Side-chain replacements in a minibinder against a Paenibacillus HicA family toxin

The target was a HicA family toxin from a type II toxin-antitoxin system of Paenibacillus, and the sequence used may represent one domain of the protein. The binder was a helical miniprotein of 93 residues.

Target sequence: MAACDPWKYTNVTGEVFRTLRSLAQKEGFHIPNAPSGEFSIRKGGMSLNFHYSWNQNNGGLTITCLKKPSLIGCPMVKGIADQILRQSGGRPA

Starting binder: HRKRKLKRMMEAIARQAPIVIRRLRRKGASPETIREIYEEFQAMYNFLRYFYDNDDGDGDEDEDADDFIIYHFYRFLFSDDFRRNIARLIDAQ

Predicted complex (target, then binder):
């Protein structure tokens, strides 16, 4: 059971996806070089798990937060994800 | 501004943690649940403390990314979403 409803993004081209992976690596976590997969973020004792599914043909990307701390709200996590996507060239749907 | 925001957030967490723990105990939450929530409060506090202790004001390029994370955390902690998450957690006991 996912912790949050899925979030959808558009305009996620190959270059945008590479930029996302580069930003993730810079922050110390790994997004697979694949159209879909899972990744984890561990910062300051907080741990979050995500699934993503990327349609390279239409630029659609879906991110689902699978696990998060109970006290952390989904809108907060989405706000951060939305901003990272915008910085990479994508658009929240 | 950054250290002041971080200090306010850390103080809010420290204030809320014992209140939430007492409410969970009154609702009959298990010792495991109480421990888990206490550890989540500690993780949030330590996450913010890391930024607070490492804010030397030197203008490191990574600080722009940290600023928007801190901004979203600030908005969350002082929002209805945080209070609703707490209420949902307590009502689930």
């Amino acid at each position: 059971m996912a912790a949050c409803d899925p979030w959808k993004y558009t305009n996620v081209t190959g270059e945008v996806f590479r930029t996302l992976r580069s930003l993730a690596q810079k922050e110390g976590f790994h997004i697979p070089n694949a159209p879909s997969g899972e990744f984890s973020i561990r910062k300051g004792g907080m741990s979050l798990n995500f699934h993503y599914s990327w349609n390279q043909n239409n630029g659609g990307l879906t991110i689902t937060c699978l696990k998060k701390p109970s006290l952390i709200g989904c809108p907060m996590v989405k706000g951060i994800a939305d901003q990272i996507l915008r910085q990479s060239g994508g658009r929240p749907a | 501004h950054r250290k002041r925001k971080l200090k306010r957030m850390m103080e809010a967490i420290a204030r809320q943690a014992p209140i939430v723990i007492r409410r969970l105990r009154r609702k009959g939450a298990s010792p495991e649940t109480i421990r888990e929530i206490y550890e989540e409060f500690q993780a949030m506090y330590n996450f913010l403390r890391y930024f607070y202790d490492n804010d030397d004001g030197d203008g490191d390029e990574d600080e722009d990314a940290d600023d928007f994370i801190i901004y979203h955390f600030y908005r969350f902690l002082f929002s209805d979403d945080f209070r609703r998450n707490i209420a949902r957690l307590i009502d689930a006991q």

The site on the target spanned a loop containing P69, S70, L71, I72 and G73, a helix bearing M76, G79, I80, Q83, I84 and Q87, and a strand and turn from K43 to M46. L23 and E27 lay on another helix at its edge. The starting binder met this largely hydrophobic surface mainly with its helices 2 and 3. All structures and binding changes described here were computed, and none came from experiment. Replacements always refer to the binder, and each mutant was made from, and compared with, the best design so far.

1. F73L replaced a phenylalanine on helix 3 that lay against target M46, I72 and M76. Predicted binding was improved, and the replacement was kept. The leucine touched only M76, but elsewhere binder I37 reached target L71, binder I69 reached target K43, and binder N85 formed a hydrogen bond to the backbone of target S70. The smaller side chain may have let the surrounding helices settle more favorably.

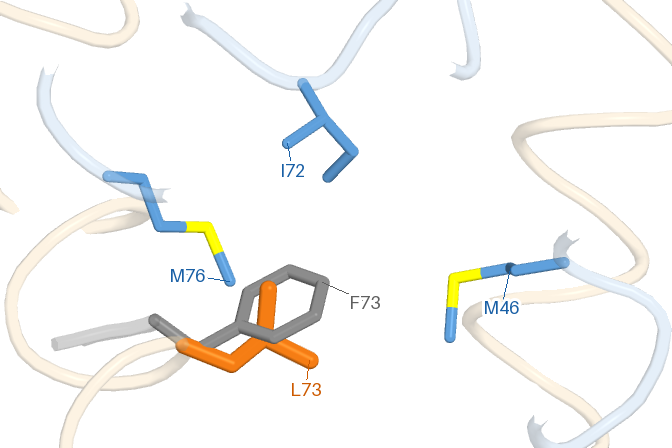
F73L beside target M46, I72 and M76, with the old side chain in gray, the new one in orange and target residues in blue. Here and below, any dashes link polar atoms that lie close in one sampled model; only those that persist from model to model count as bonds in the text.

2. I37F altered a helix 2 residue that rested on target L71. The result was a large predicted loss. The ring still touched L71, while binder F76 lost contact with target G73. The extra bulk may have been hard to accommodate, although these modest contact changes did not explain the size of the loss.

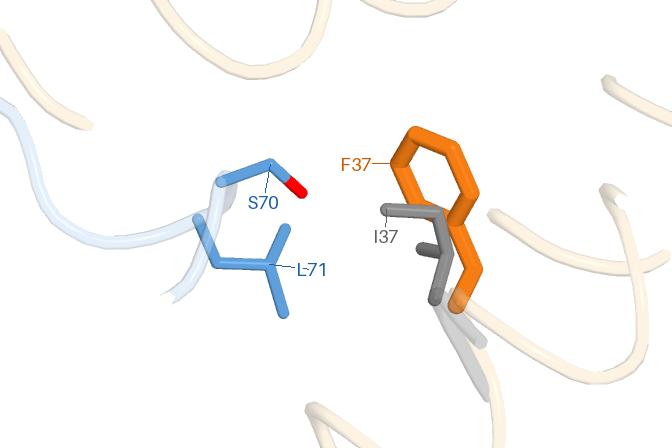
I37F with target S70 and L71.

3. N85F removed a helix 4 asparagine that hydrogen-bonded to the backbone of target S70 and L71 and touched G73. It was predicted to be severely damaging. The binder could no longer be placed on the target with confidence. A phenyl ring cannot supply the amide's hydrogen bonds, so the exposed backbone of this loop probably lost a needed partner.

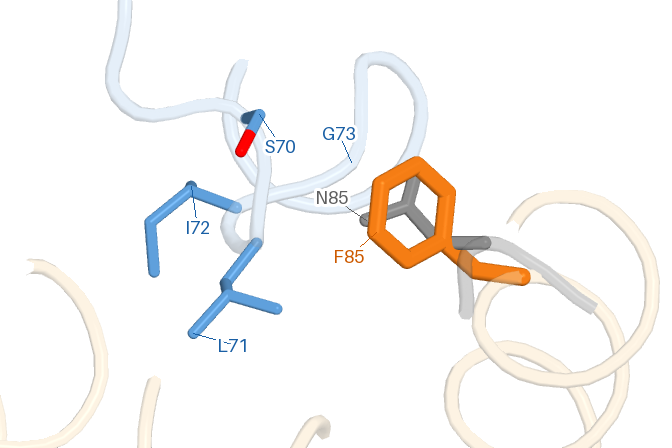
N85F with target S70, L71, I72 and G73.

4. F41W+A43E changed helix 2, where F41 contacted target L71 and A43 grazed target G44, G45 and M46. This mutant came out far behind in the prediction. The tryptophan remained on L71 and the glutamate lay against G45, but binder I37 and E40 no longer packed against L71. Crowding by the larger ring was a plausible cause, though a cost from the new charge could not be excluded.

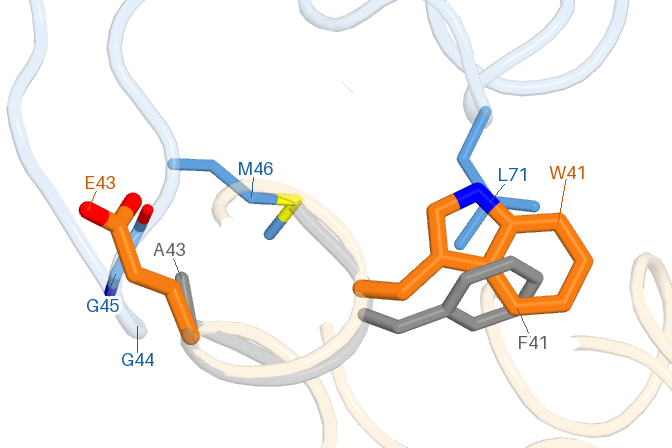
F41W+A43E with target G44, G45, M46 and L71.

5. H72L+N85D combined changes on helices 3 and 4. H72 had touched target G79 and I80 and hydrogen-bonded to Q83, while N85 had bonded to the backbone of target S70 and L71. Predicted binding was sharply reduced. The binder shifted, the leucine retained only I80, and the aspartate bonded to the backbone of target G73 instead. Neither new side chain can normally donate a hydrogen bond, so either could have disturbed the polar contacts that positioned the binder.

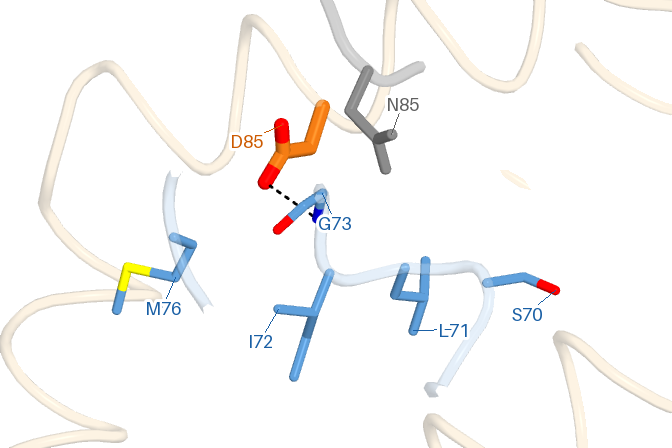
N85D with target S70, L71, I72, G73 and M76.

6. E40D+F76W involved both sides of the target loop. E40, on helix 2, had lain against target P69, S70 and L71 and bonded to the loop backbone, and F76, on helix 3, had covered target I72, G73 and M76. The mutant was inferior by the score. The aspartate kept the backbone hydrogen bonds but no longer packed against S70, and the tryptophan exchanged G73 for L71. A shorter reach or a bulkier ring may have loosened the fit, but their effects were not separated.

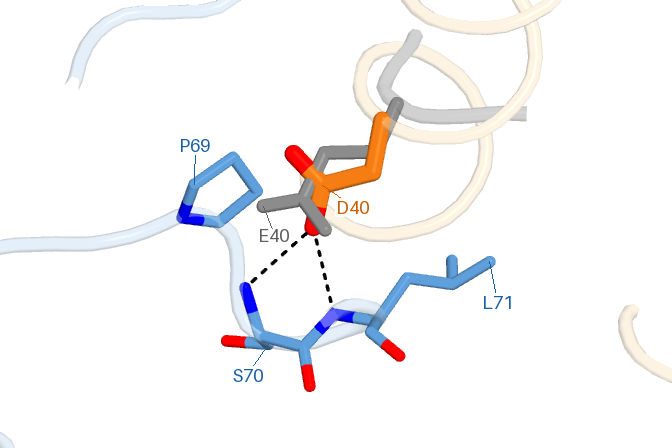
E40D with target P69, S70 and L71.

7. H72T changed only the helix 3 histidine that contacted target G79, I80 and Q83. A predicted loss followed. The threonine touched target M76 and I80, but lost G79 and the hydrogen bond to Q83. Although polar, it was probably too short to reach the glutamine.

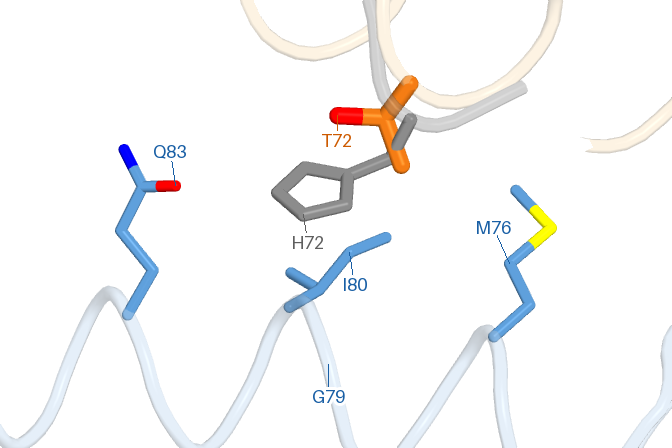
H72T with target M76, G79, I80 and Q83.

8. M44V+D66R replaced a helix 2 methionine that contacted target L71 and a helix 3 aspartate at the fringe of target K43. The pair was predicted to be highly damaging. The valine only brushed target M46 and I72, the arginine found no stable partner, and binder I69 lost K43. The short valine may have left a gap, and a positive charge near the target lysine may also have been unfavorable.

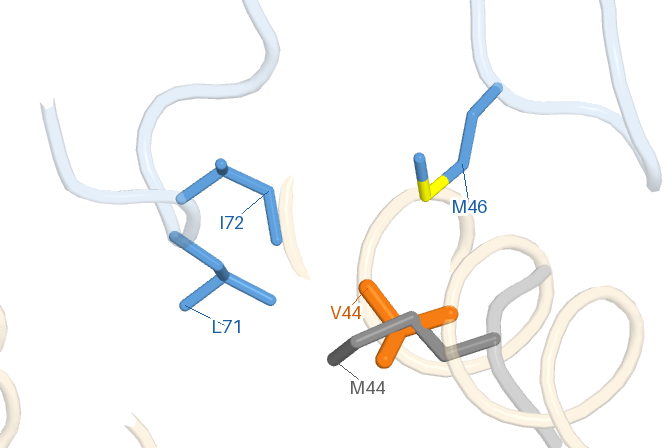
M44V with target M46, L71 and I72.

9. E63F+H72N changed a loop glutamate with no persistent target contact, together with the histidine bonded to target Q83. This mutant came out ahead in the prediction, and both replacements were carried forward. The phenylalanine reached target Q87, and the asparagine preserved the contacts with G79 and I80 and the hydrogen bond to Q83. Binder I69 also gained target I80. The added ring contact or the more compact amide could each have helped.

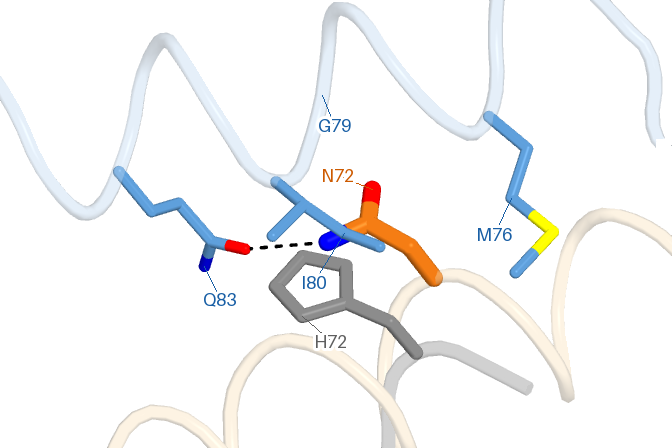
H72N with target M76, G79, I80 and Q83.

10. F68L+F76L removed two rings from helix 3. F68 had lain along target Q83, I84 and Q87, and F76 had spanned target L71, I72, G73 and M76. Predicted binding was greatly reduced. Binder L68 still met the target helix at I80, Q83 and I84, whereas L76 retained only M76. The lost coverage of the target loop suggested position 76 as the larger cost, though it was not tested alone.

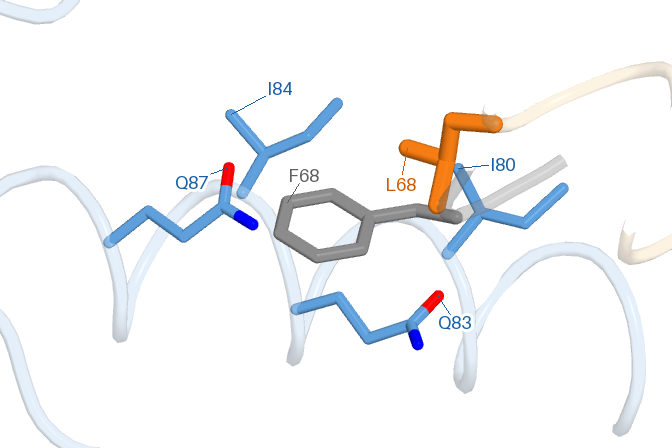
F68L with target I80, Q83, I84 and Q87.

11. F63E+F68I restored the loop glutamate in place of the ring touching target Q87, and replaced the helix 3 ring on target Q83, I84 and Q87. Predicted binding was essentially unchanged, and the mutant was not adopted. The glutamate made no lasting contact, and the isoleucine lay on target I80 and Q83. Neither ring appeared indispensable, although opposing effects could have cancelled.

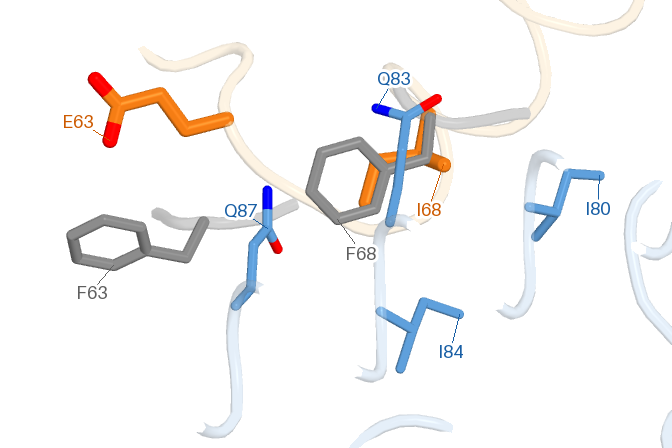
F63E+F68I with target I80, Q83, I84 and Q87.

12. M44G+F63Y removed the helix 2 side chain contacting target M46 and L71 and added a hydroxyl to the loop ring on target Q87. The predicted loss was large. No reliable binding arrangement was obtained. Glycine leaves hydrophobic space unfilled and tends to destabilize helices, which made it the likelier cause, but the tyrosine may have contributed.

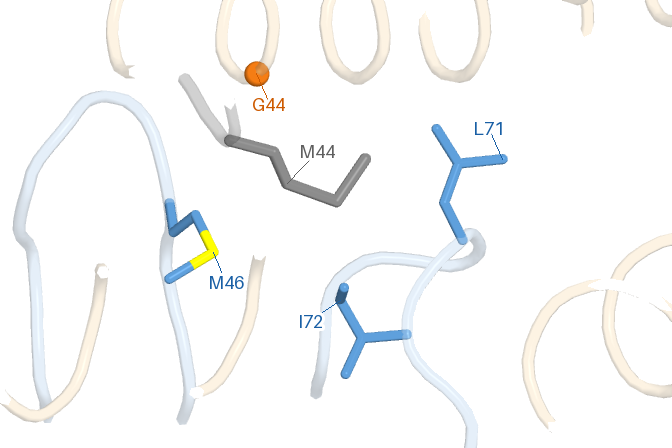
M44G with target M46, L71 and I72.

13. A65L+F68I altered helix 3, where A65 touched target E27 and F68 contacted target Q83, I84 and Q87. The mutant was superior by the score and became the best design so far. The leucine lay against E27 and formed a hydrogen bond to it through its backbone, while the isoleucine contacted I80 and Q83. A close approach of like charges between binder D66 and target E27 also disappeared. Better seating of this end of the helix probably explained the gain, though neither replacement was tested singly.

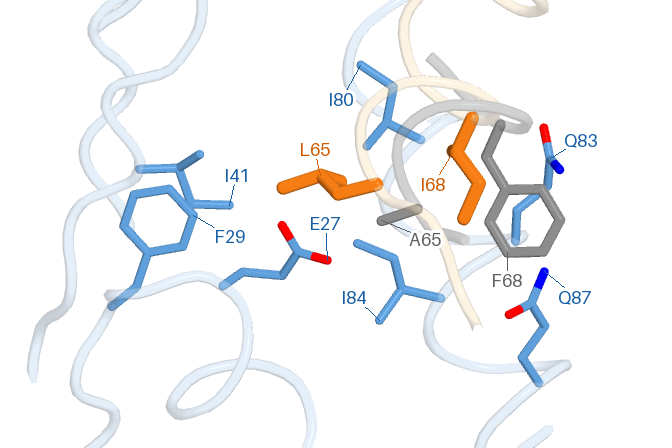
A65L+F68I with target E27, F29, I41, I80, Q83, I84 and Q87.

14. M10L changed a helix 1 residue with no regular target contact. It was predicted to be tolerated, without benefit, and was not kept. The leucine also stayed clear of the target, as expected for a conservative exchange outside the interface.

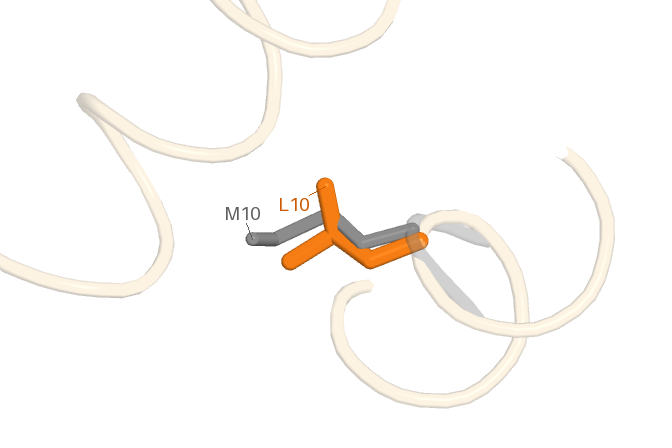
M10L, with no target residue near enough to be shown.

15. M44L replaced the helix 2 methionine resting on target L71. Predicted binding was about the same, so methionine was retained. The leucine contacted target M46 and I72 instead, and binder F76 lost target L71. Unlike valine or glycine, leucine probably had enough bulk and reach to fill this space.

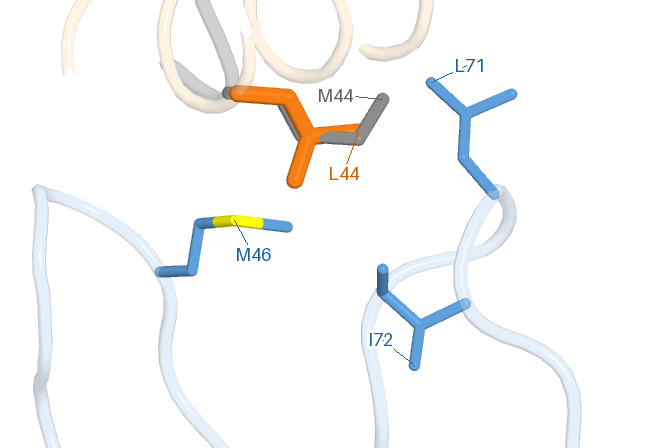
M44L with target M46, L71 and I72.

16. A43I+L89I changed a helix 2 alanine on target G45 and a helix 4 leucine that skimmed target S70 and L71. The prediction showed no clear gain or loss, and neither was retained. Binder I43 added target M46, and I89 sat more closely on S70 and L71, but binder F47, I69 and F76 lost contact with target G44, M46 and L71, respectively. Packing seemed to have been redistributed rather than improved.

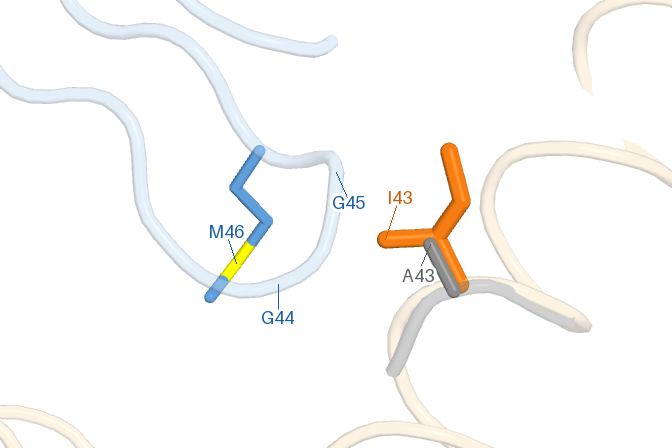
A43I with target G44, G45 and M46.

17. N72Q+I86M lengthened the helix 3 amide that contacted target G79, I80 and Q83, and replaced a helix 4 isoleucine only marginally touching target L71. The mutant was level with its parent in the prediction and was not adopted. The glutamine kept the same contacts, including the hydrogen bond to Q83, and the methionine reached L71. Either amide length apparently suited position 72.

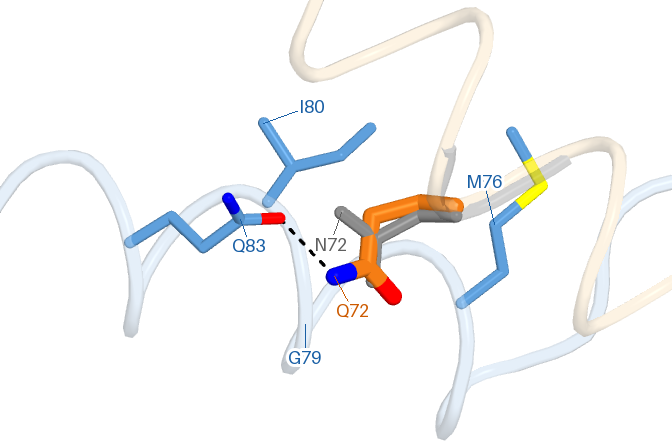
N72Q with target M76, G79, I80 and Q83.

The best design overall was mutant 13, which carried E63F+A65L+F68I+H72N+F73L. Its predicted binding was greatly improved over the starting design, and its interface was modelled with confidence.

Final binder: HRKRKLKRMMEAIARQAPIVIRRLRRKGASPETIREIYEEFQAMYNFLRYFYDNDDGDGDEDFDLDDIIIYNLYRFLFSDDFRRNIARLIDAQ

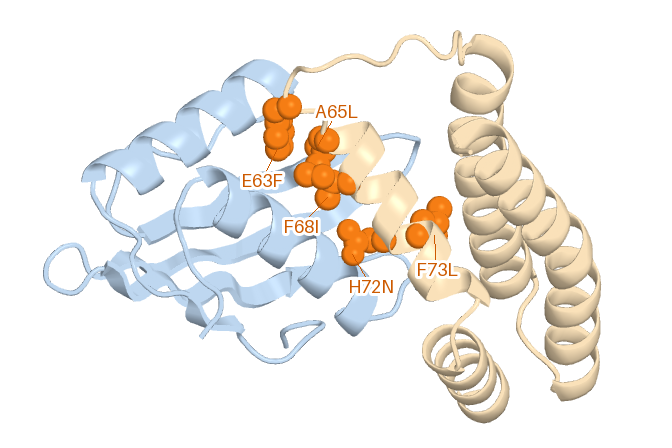
The final complex, with the target in pale blue, the binder in pale orange and side chains that differ from the start as orange spheres.

The predictions favored a binder that surrounded target L71 with hydrophobic side chains while satisfying the nearby backbone. Binder I37, F41, M44 and F76 supplied the packing, with leucine an acceptable alternative at 44, and binder E40 and N85 hydrogen-bonded to the backbone of target S70 and L71. Along the target helix, the predictions favored leucine over phenylalanine at binder position 73, against target M76, and a polar residue able to reach target Q83 at position 72, such as asparagine or glutamine. At the edge, the preferred combination placed binder F63 against target L23, E27, I84 and Q87, L65 against target E27, and I68 against target I80 and Q83, with binder D66 forming a salt bridge to target K43.

The clearest changes to avoid, each damaging alone in the prediction, were phenylalanine at binder position 37 or 85 and threonine at 72. Evidence from paired replacements, which was less certain, also argued against tryptophan at 41, valine or glycine at 44, a larger or smaller residue at 76, aspartate at 40 or 85, leucine at 72 and arginine at 66.